The target is the bacterial chemotaxis protein CheW.

Target sequence: MEGEMSELIVFTLKGEKFGIEIEKVREISEMVDVTRVPLAPPYVEGITNLRGEIVPIISLRKRFELGEVEGGEVILIEEKGKPVGFVVDKILGIVKVPKEKIKKVPRMMESVIETKYLKGVAQADKEKYIILDTEKIL

Starting minibinder sequence: QRRYLTMLERIQRMYELLKNAGAMSPEEIRAFEELMREYREVERRRDSPESRRERRRIARKMQVLLYYIMRRFKEREPEAYRRAMQ

Structure prediction before any mutation:
Amino acid sequence: MEGEMSELIVFTLKGEKFGIEIEKVREISEMVDVTRVPLAPPYVEGITNLRGEIVPIISLRKRFELGEVEGGEVILIEEKGKPVGFVVDKILGIVKVPKEKIKKVPRMMESVIETKYLKGVAQADKEKYIILDTEKIL
Amino acid sequence: QRRYLTMLERIQRMYELLKNAGAMSPEEIRAFEELMREYREVERRRDSPESRRERRRIARKMQVLLYYIMRRFKEREPEAYRRAMQ
Repeated sequence: MEGEMSELIVFTLKGEKFGIEIEKVREISEMVDVTRVPLAPPYVEGITNLRGEIVPIISLRKRFELGEVEGGEVILIEEKGKPVGFVVDKILGIVKVPKEKIKKVPRMMESVIETKYLKGVAQADKEKYIILDTEKIL
Repeated sequence: QRRYLTMLERIQRMYELLKNAGAMSPEEIRAFEELMREYREVERRRDSPESRRERRRIARKMQVLLYYIMRRFKEREPEAYRRAMQ
């Protein structure tokens, strides 16, 4: 019963609602100061020293070509044992979704965001959440 | 040569700061303390991959709750927030 549920940390990018599986998330925070990395892709804001770890900070708005805004909030994920920070517009909270309510991403979603970055779409509480595949974003 | 706090220590410290600043409602204090009790219950079990996953999940919930409260406090009372974080 419990093994059929997925918990998502949910957030916004340009008014759209997205989610990341809670198991991928190390912590959340306010925006951090970054040091630019020369020659890094434009969506890499830079690196930050987080309690002795060097953490790259990636703008999801830039990664998905959704335009830029000032500010944001940070979701720190762990991928292959290494931390990466994602800048998002605003963190909304945690949503619990049965796994059977997570559907495949329609190909027509491509007009909004490249579907290779997505795991699925969850329907919960009369809301739709676009679930990211964090491994593919890196 | 600085020692960094653990995730749980940071959560506990933020809780005490927000509570002492009067930034938490009684309901929010109860919600946080229930999550901490759940965390401690799992912590008392034999250490296992399952126990560690469950503790991490509870800690993330505590962090999200405190993050909302901190964000609200900063927006509503920025001067008091700044003093509390010094």

Nothing here is measured in a lab: every structure and every outcome is a computed prediction.

## Mutant 1

What does R57Y, in the binder's third helix, do to the starting design?

Prediction: It is strongly deleterious. Arg57 forms a salt bridge with target Glu7 and rests against Ile22, whereas the mutant cannot be placed reliably on CheW. Losing the charge pair is a plausible cause. The starting design remains the running best.

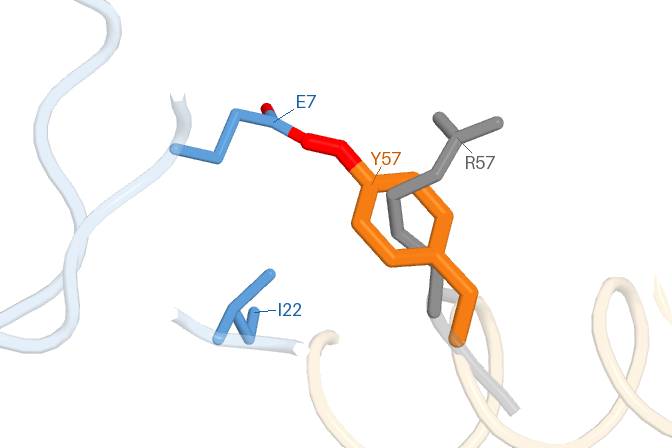
R57Y near target Glu7 and Ile22, with the old side chain gray, the new one orange and target residues blue. The close-ups each come from a single predicted structure, whose polar contacts are dashed; the text counts only contacts that most of the models share.

## Mutant 2

How does R71M, farther along that helix, compare with the running best?

Prediction: Predicted affinity decreases, so Arg71 stays. Arginine makes a salt bridge with target Glu73 and a hydrogen bond to the Ile91 backbone, while methionine only touches Glu30. These polar links seem to outweigh any repulsion from the target's nearby Lys90.

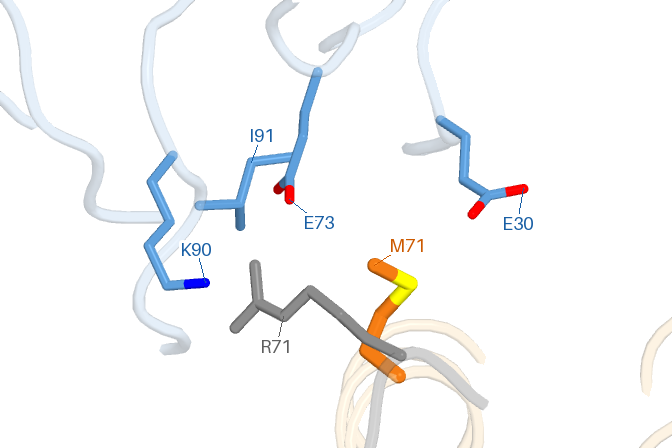
R71M with target Glu30, Glu73, Lys90 and Ile91.

## Mutant 3

What follows from combining Y4E, in the N-terminal loop, with R60K in helix 3?

Prediction: The pair is neutral and is not kept. Glu4 retains tyrosine's contact with target Arg51 but loses Gly52. Lys60 preserves arginine's hydrogen bonds to the target backbone at Ile22 and Val25 but no longer touches Glu23. Either both substitutions matter little or their effects cancel.

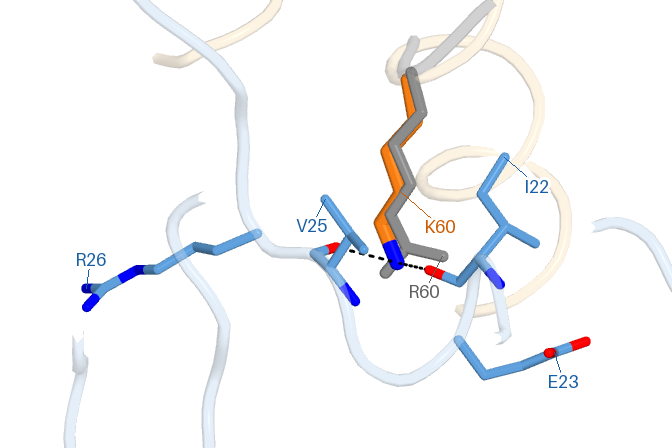
R60K with target Ile22, Glu23, Val25 and Arg26.

## Mutant 4

How does helix 3 respond to V64K with R71Y?

Prediction: Predicted affinity decreases sharply, with no dependable binding mode, and both are dropped. Val64 sits against target Ile28, Gly93 and Ile94, a nonpolar patch likely to suit lysine poorly. Tyrosine also removes the charge that Arg71 pairs with target Glu73. Either change could be responsible.

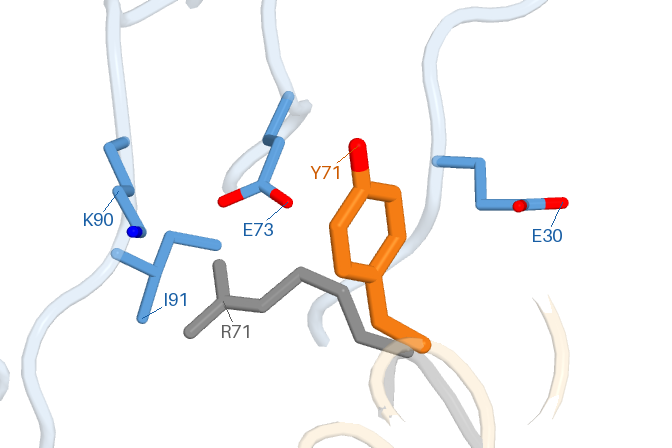
R71Y, overlaid on the earlier design's pose, with target Glu30, Glu73, Lys90 and Ile91.

## Mutant 5

What does R60K do alone?

Prediction: It is beneficial and enters the running best. Lysine keeps the backbone hydrogen bonds to target Ile22 and Val25 while letting go of Glu23, and binder Met7 loses its close contact with target Glu27. These changes do not explain the gain, but the result suggests that Y4E offsets it in mutant 3.

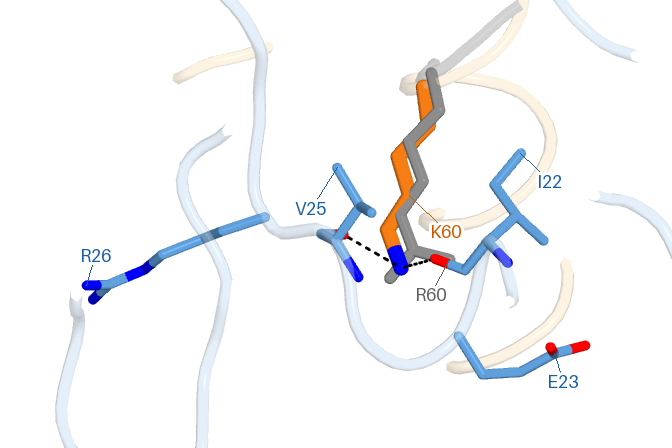
R60K beside target Ile22, Glu23, Val25 and Arg26.

## Mutant 6

What happens with K61Y and Y67Q, both in helix 3?

Prediction: The combination is strongly deleterious, leaves the binder's placement uncertain and is discarded. Lys61 forms a salt bridge with target Glu7, and Tyr67 covers target Ile28, Ser29, Glu30 and Glu73. The mutant gives up both the charge and that broad ring surface, and the two costs cannot be separated.

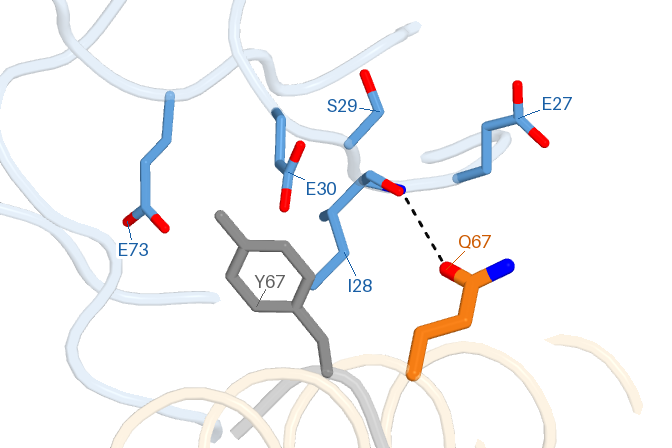
Y67Q with target Glu27, Ile28, Ser29, Glu30 and Glu73.

## Mutant 7

How do K61H and Y67F fare at the same positions?

Prediction: Predicted affinity increases greatly, and both join the running best. His61 replaces the salt bridge to target Glu7 with a hydrogen bond and still touches Ile94. Phe67 gives up tyrosine's hydrogen bond to target Glu73, keeps its other contacts and adds Ile91. Better nonpolar packing may contribute, though neither substitution is tested alone.

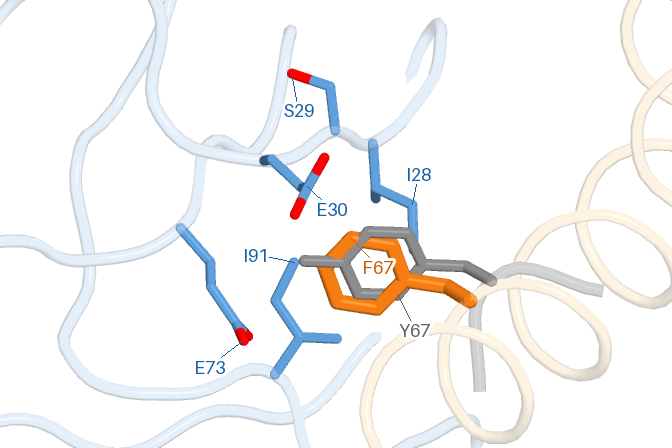
Y67F with target Ile28, Ser29, Glu30, Glu73 and Ile91.

## Mutant 8

What is the effect of M7A with R10I in helix 1?

Prediction: A large decrease in predicted affinity rules the pair out. Met7 only grazes target Arg26 and Glu27, and alanine makes no lasting contact. Ile10 loses arginine's salt bridge to target Glu27 and merely brushes Arg51. That bridge is the likelier loss, although the substitutions come together.

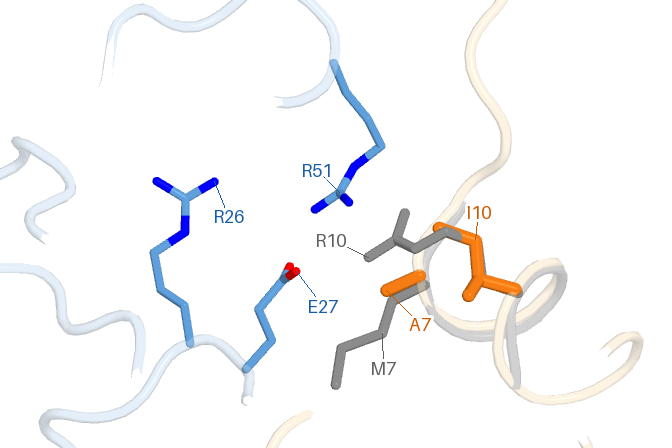
R10I and M7A with target Arg26, Glu27 and Arg51.

## Mutant 9

What do Y68L and M70K do in helix 3?

Prediction: Together they are beneficial and are carried forward. In the running best Tyr68 has no persistent target contact, whereas Leu68 settles against target Leu92. Lys70 turns methionine's simple contact with target Glu30 into a salt bridge, while binder Lys74 loses its own bridge to that residue. The gain could come from the leucine pairing, the relocated bridge or both.

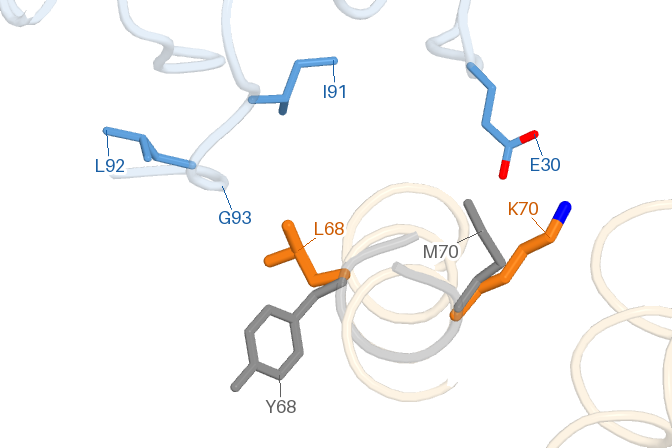
Y68L and M70K with target Glu30, Ile91, Leu92 and Gly93.

## Mutant 10

How does the binder respond to V64D in helix 3 with Y81F in helix 4?

Prediction: The pair is strongly deleterious, yields no reliable complex and is not retained. Tyr81 has only a glancing contact with target Glu30, so suspicion falls on Asp64, which would put a charge against target Ile28, Gly93 and Ile94. This agrees with mutant 4, though neither isolates position 64.

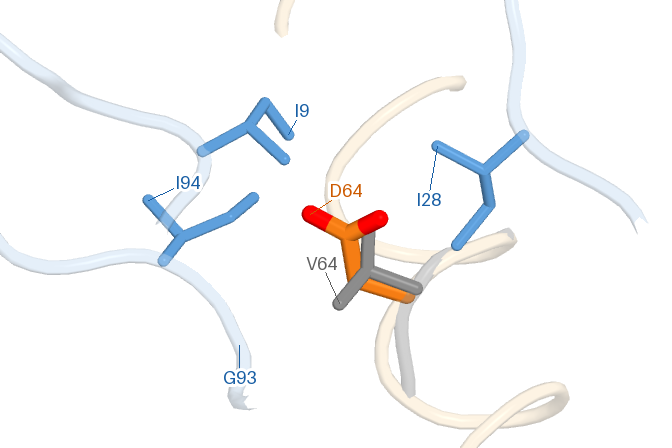
V64D, overlaid on the earlier design's pose, with target Ile9, Ile28, Gly93 and Ile94.

## Mutant 11

What comes of S25T, in a binder loop, with F32Y in helix 2?

Prediction: The effect is neutral, and the running best stands. Neither position holds a contact with CheW before or after, so these conservative changes probably have little to act on.

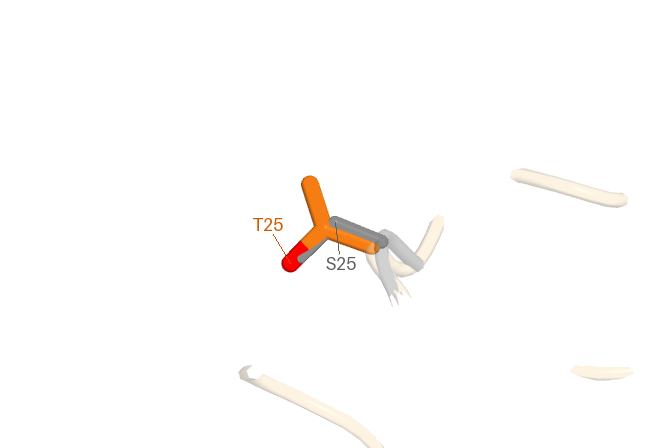
S25T, with no target residue close enough to draw.

## Mutant 12

What does H61F do in helix 3?

Prediction: Predicted affinity is essentially unchanged, so His61 stays. Phenylalanine loses the hydrogen bond to target Glu7 but lies against Glu7, Ile22 and Ile94, while binder Arg57 comes near the target's like-charged Lys96. Wider packing may make up for the missing bond.

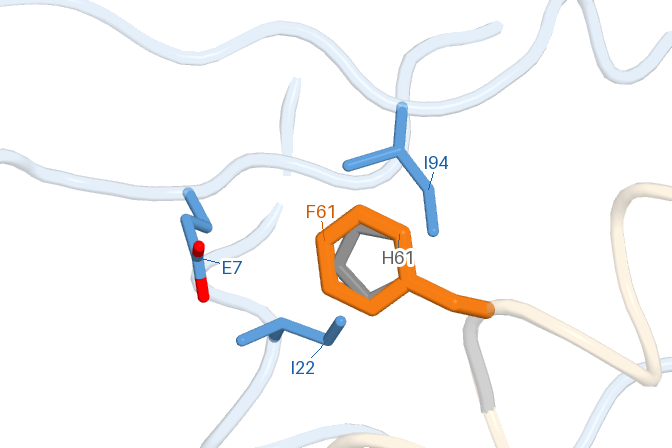
H61F with target Glu7, Ile22 and Ile94.

## Mutant 13

How do K60I and Q63W, a helical turn apart, compare with the running best?

Prediction: They are neutral and are not adopted. Ile60 loses lysine's backbone hydrogen bonds but touches target Arg26 as well as Ile22 and Val25. Like glutamine, Trp63 contacts target Glu27 and Ile28 and hydrogen-bonds to the Ile28 backbone. Binder Met7 and Arg57 gain contacts while Lys70 loses its salt bridge, so gains and losses may balance.

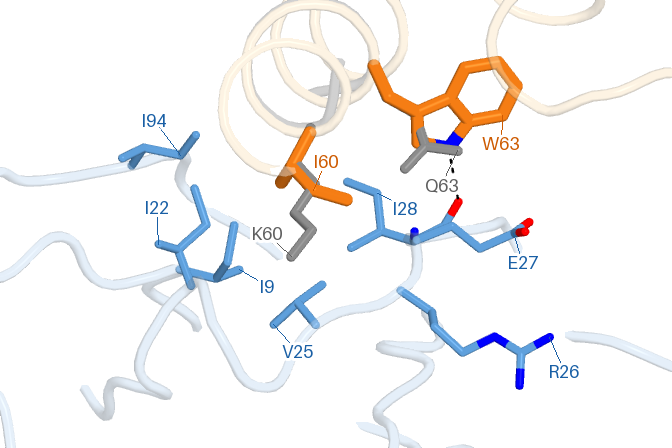
K60I and Q63W with target Ile9, Ile22, Val25, Arg26, Glu27, Ile28 and Ile94.

## Mutant 14

What about Y4W in the N-terminal loop?

Prediction: Predicted affinity holds steady, and Tyr4 remains. Tryptophan keeps the contact with target Arg51 and loses the one with Gly52, so the larger ring finds no additional partner.

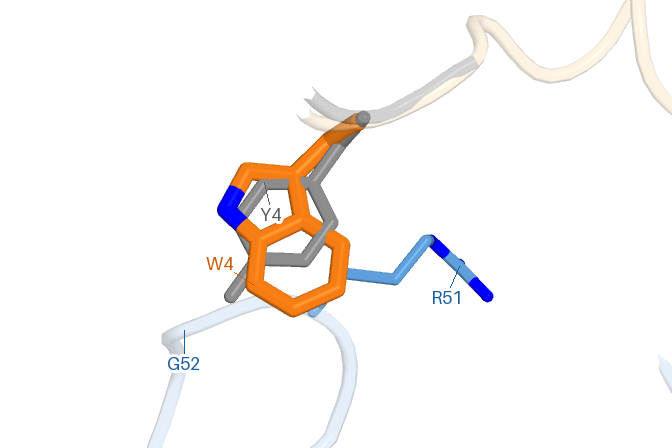
Y4W with target Arg51 and Gly52.

## Mutant 15

What is the effect of Q63H in helix 3?

Prediction: It is neutral, leaving Gln63 in place. Histidine reproduces glutamine's contacts with target Glu27 and Ile28, including the backbone hydrogen bond, which probably explains the tolerance. The salt bridge to target Glu30 passes from binder Lys70 to Lys74.

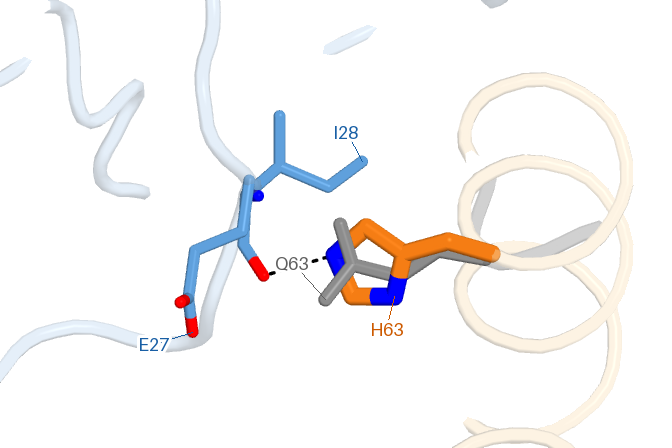
Q63H with target Glu27 and Ile28.

## Mutant 16

What follows from Q63E with R71K?

Prediction: Predicted affinity decreases, and neither is kept. Glu63 retains the backbone hydrogen bond to target Ile28 but sets a negative charge beside Glu27. Lys71 keeps the links to target Glu73 and Ile91 but lacks arginine's close packing against Glu73 and Lys90. Repulsion, reduced packing or both may be at fault.

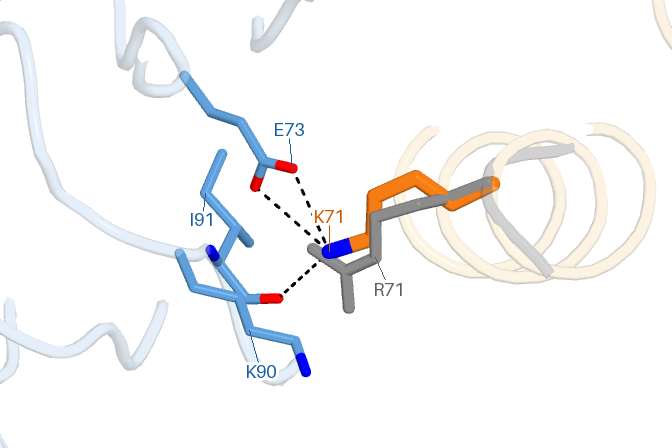
R71K with target Glu73, Lys90 and Ile91.

## Mutant 17

How does Q63R fare?

Prediction: It is deleterious, so Gln63 stays. Despite its complementary charge, arginine only skims target Glu27 and Arg26 and loses the bond to Ile28. Binder Arg10 also loses its bridge to Glu27, and Tyr4 leaves target Arg51 and Gly52. The long side chain seems to unsettle its neighbors, which a regained bridge from binder Lys74 to target Glu30 does not offset.

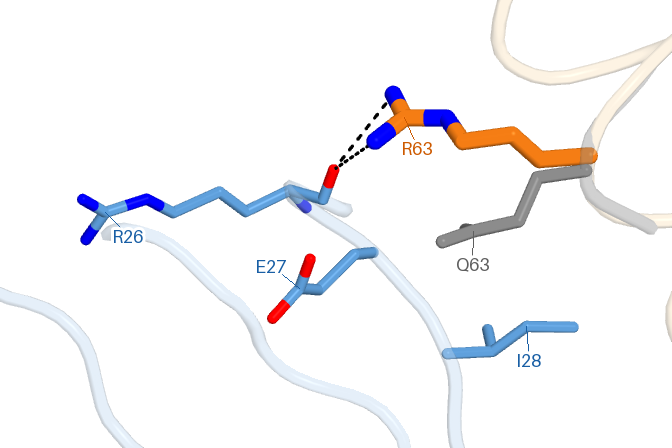
Q63R with target Arg26, Glu27 and Ile28.

## Mutant 18

What happens with R57G and H61M in helix 3?

Prediction: The pair is strongly deleterious and is set aside. Both polar links to target Glu7 disappear: Gly57 merely brushes Ile22, and Met61 touches only Ile94. Since mutant 12 tolerates losing histidine's hydrogen bond, Arg57 is the likelier loss. Glycine may also weaken the helix.

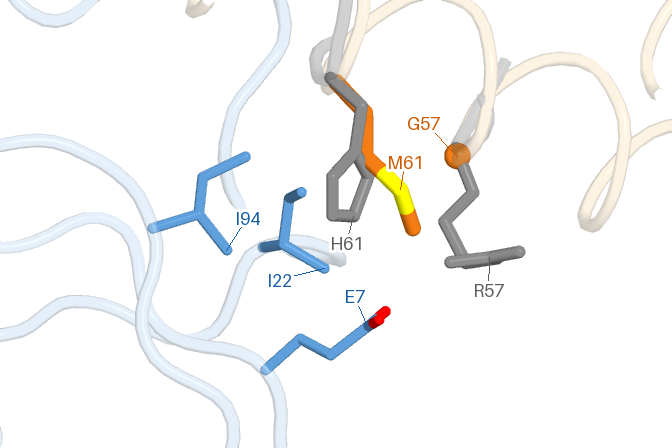
H61M and R57G with target Glu7, Ile22 and Ile94.

## Mutant 19

What do M7W in helix 1 and K60M in helix 3 do together?

Prediction: Predicted affinity barely moves, and the running best is unchanged. Trp7 makes firmer contact with target Glu27 than methionine does. Met60 gives up the backbone hydrogen bonds but spreads across target Ile9, Ile22, Val25, Arg26 and Glu27. As in mutant 13, packing may stand in for polar bonds.

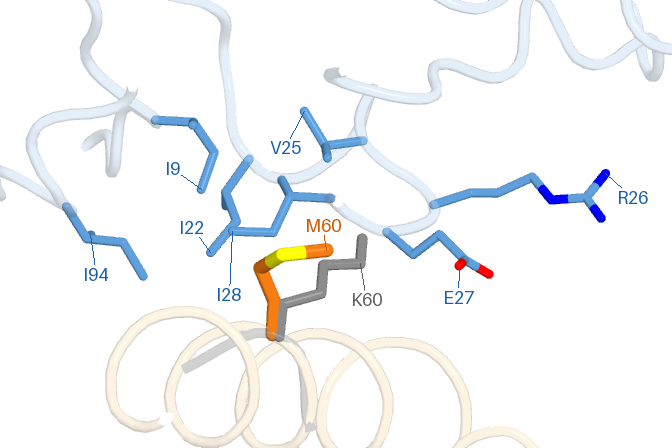
K60M with target Ile9, Ile22, Val25, Arg26, Glu27, Ile28 and Ile94.

## What CheW wants from a binder

The overall best is mutant 9, which carries R60K, K61H, Y67F, Y68L and M70K. Its interface is modelled with confidence, and its predicted affinity is far above that of the starting design.

Final sequence: QRRYLTMLERIQRMYELLKNAGAMSPEEIRAFEELMREYREVERRRDSPESRRERRRIAKHMQVLLFLIKRRFKEREPEAYRRAMQ

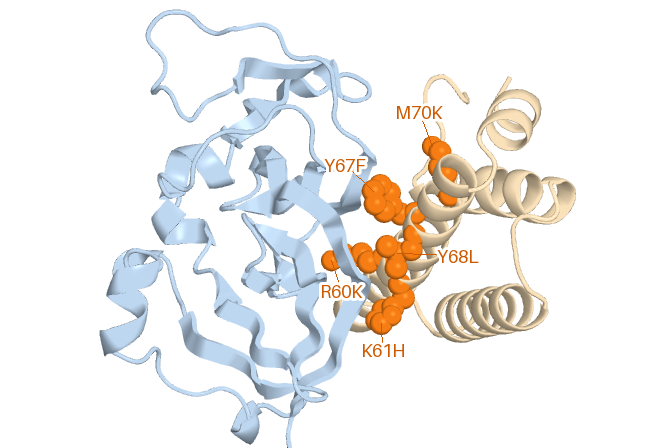
The final complex, with the target pale blue, the binder pale orange and side chains that differ from the start as orange spheres.

The predictions favor a helix lying along CheW's strands with a nonpolar center: binder Val64 against target Ile28, Gly93 and Ile94, Phe67 reaching from Ile28 to Ile91, and Leu68 against Leu92. Around it they favor positive side chains facing the target's glutamates: Arg57 for Glu7, Arg71 for Glu73, Lys70 for Glu30 and, from helix 1, Arg10 for Glu27.

Binder position 63 suits a neutral side chain that hydrogen-bonds to the target's Ile28 backbone. Position 61 takes histidine or phenylalanine about equally, and position 4 tyrosine or tryptophan. At position 60 lysine is favored over arginine, and nonpolar residues are tolerated in the pairs tried.

The predictions argue against replacing Arg57 or Arg71 and against arginine at 63. With less certainty, because the evidence comes from paired substitutions, they also argue against removing Arg10, losing the ring at 67, placing glutamate at 63 or putting either charge at 64.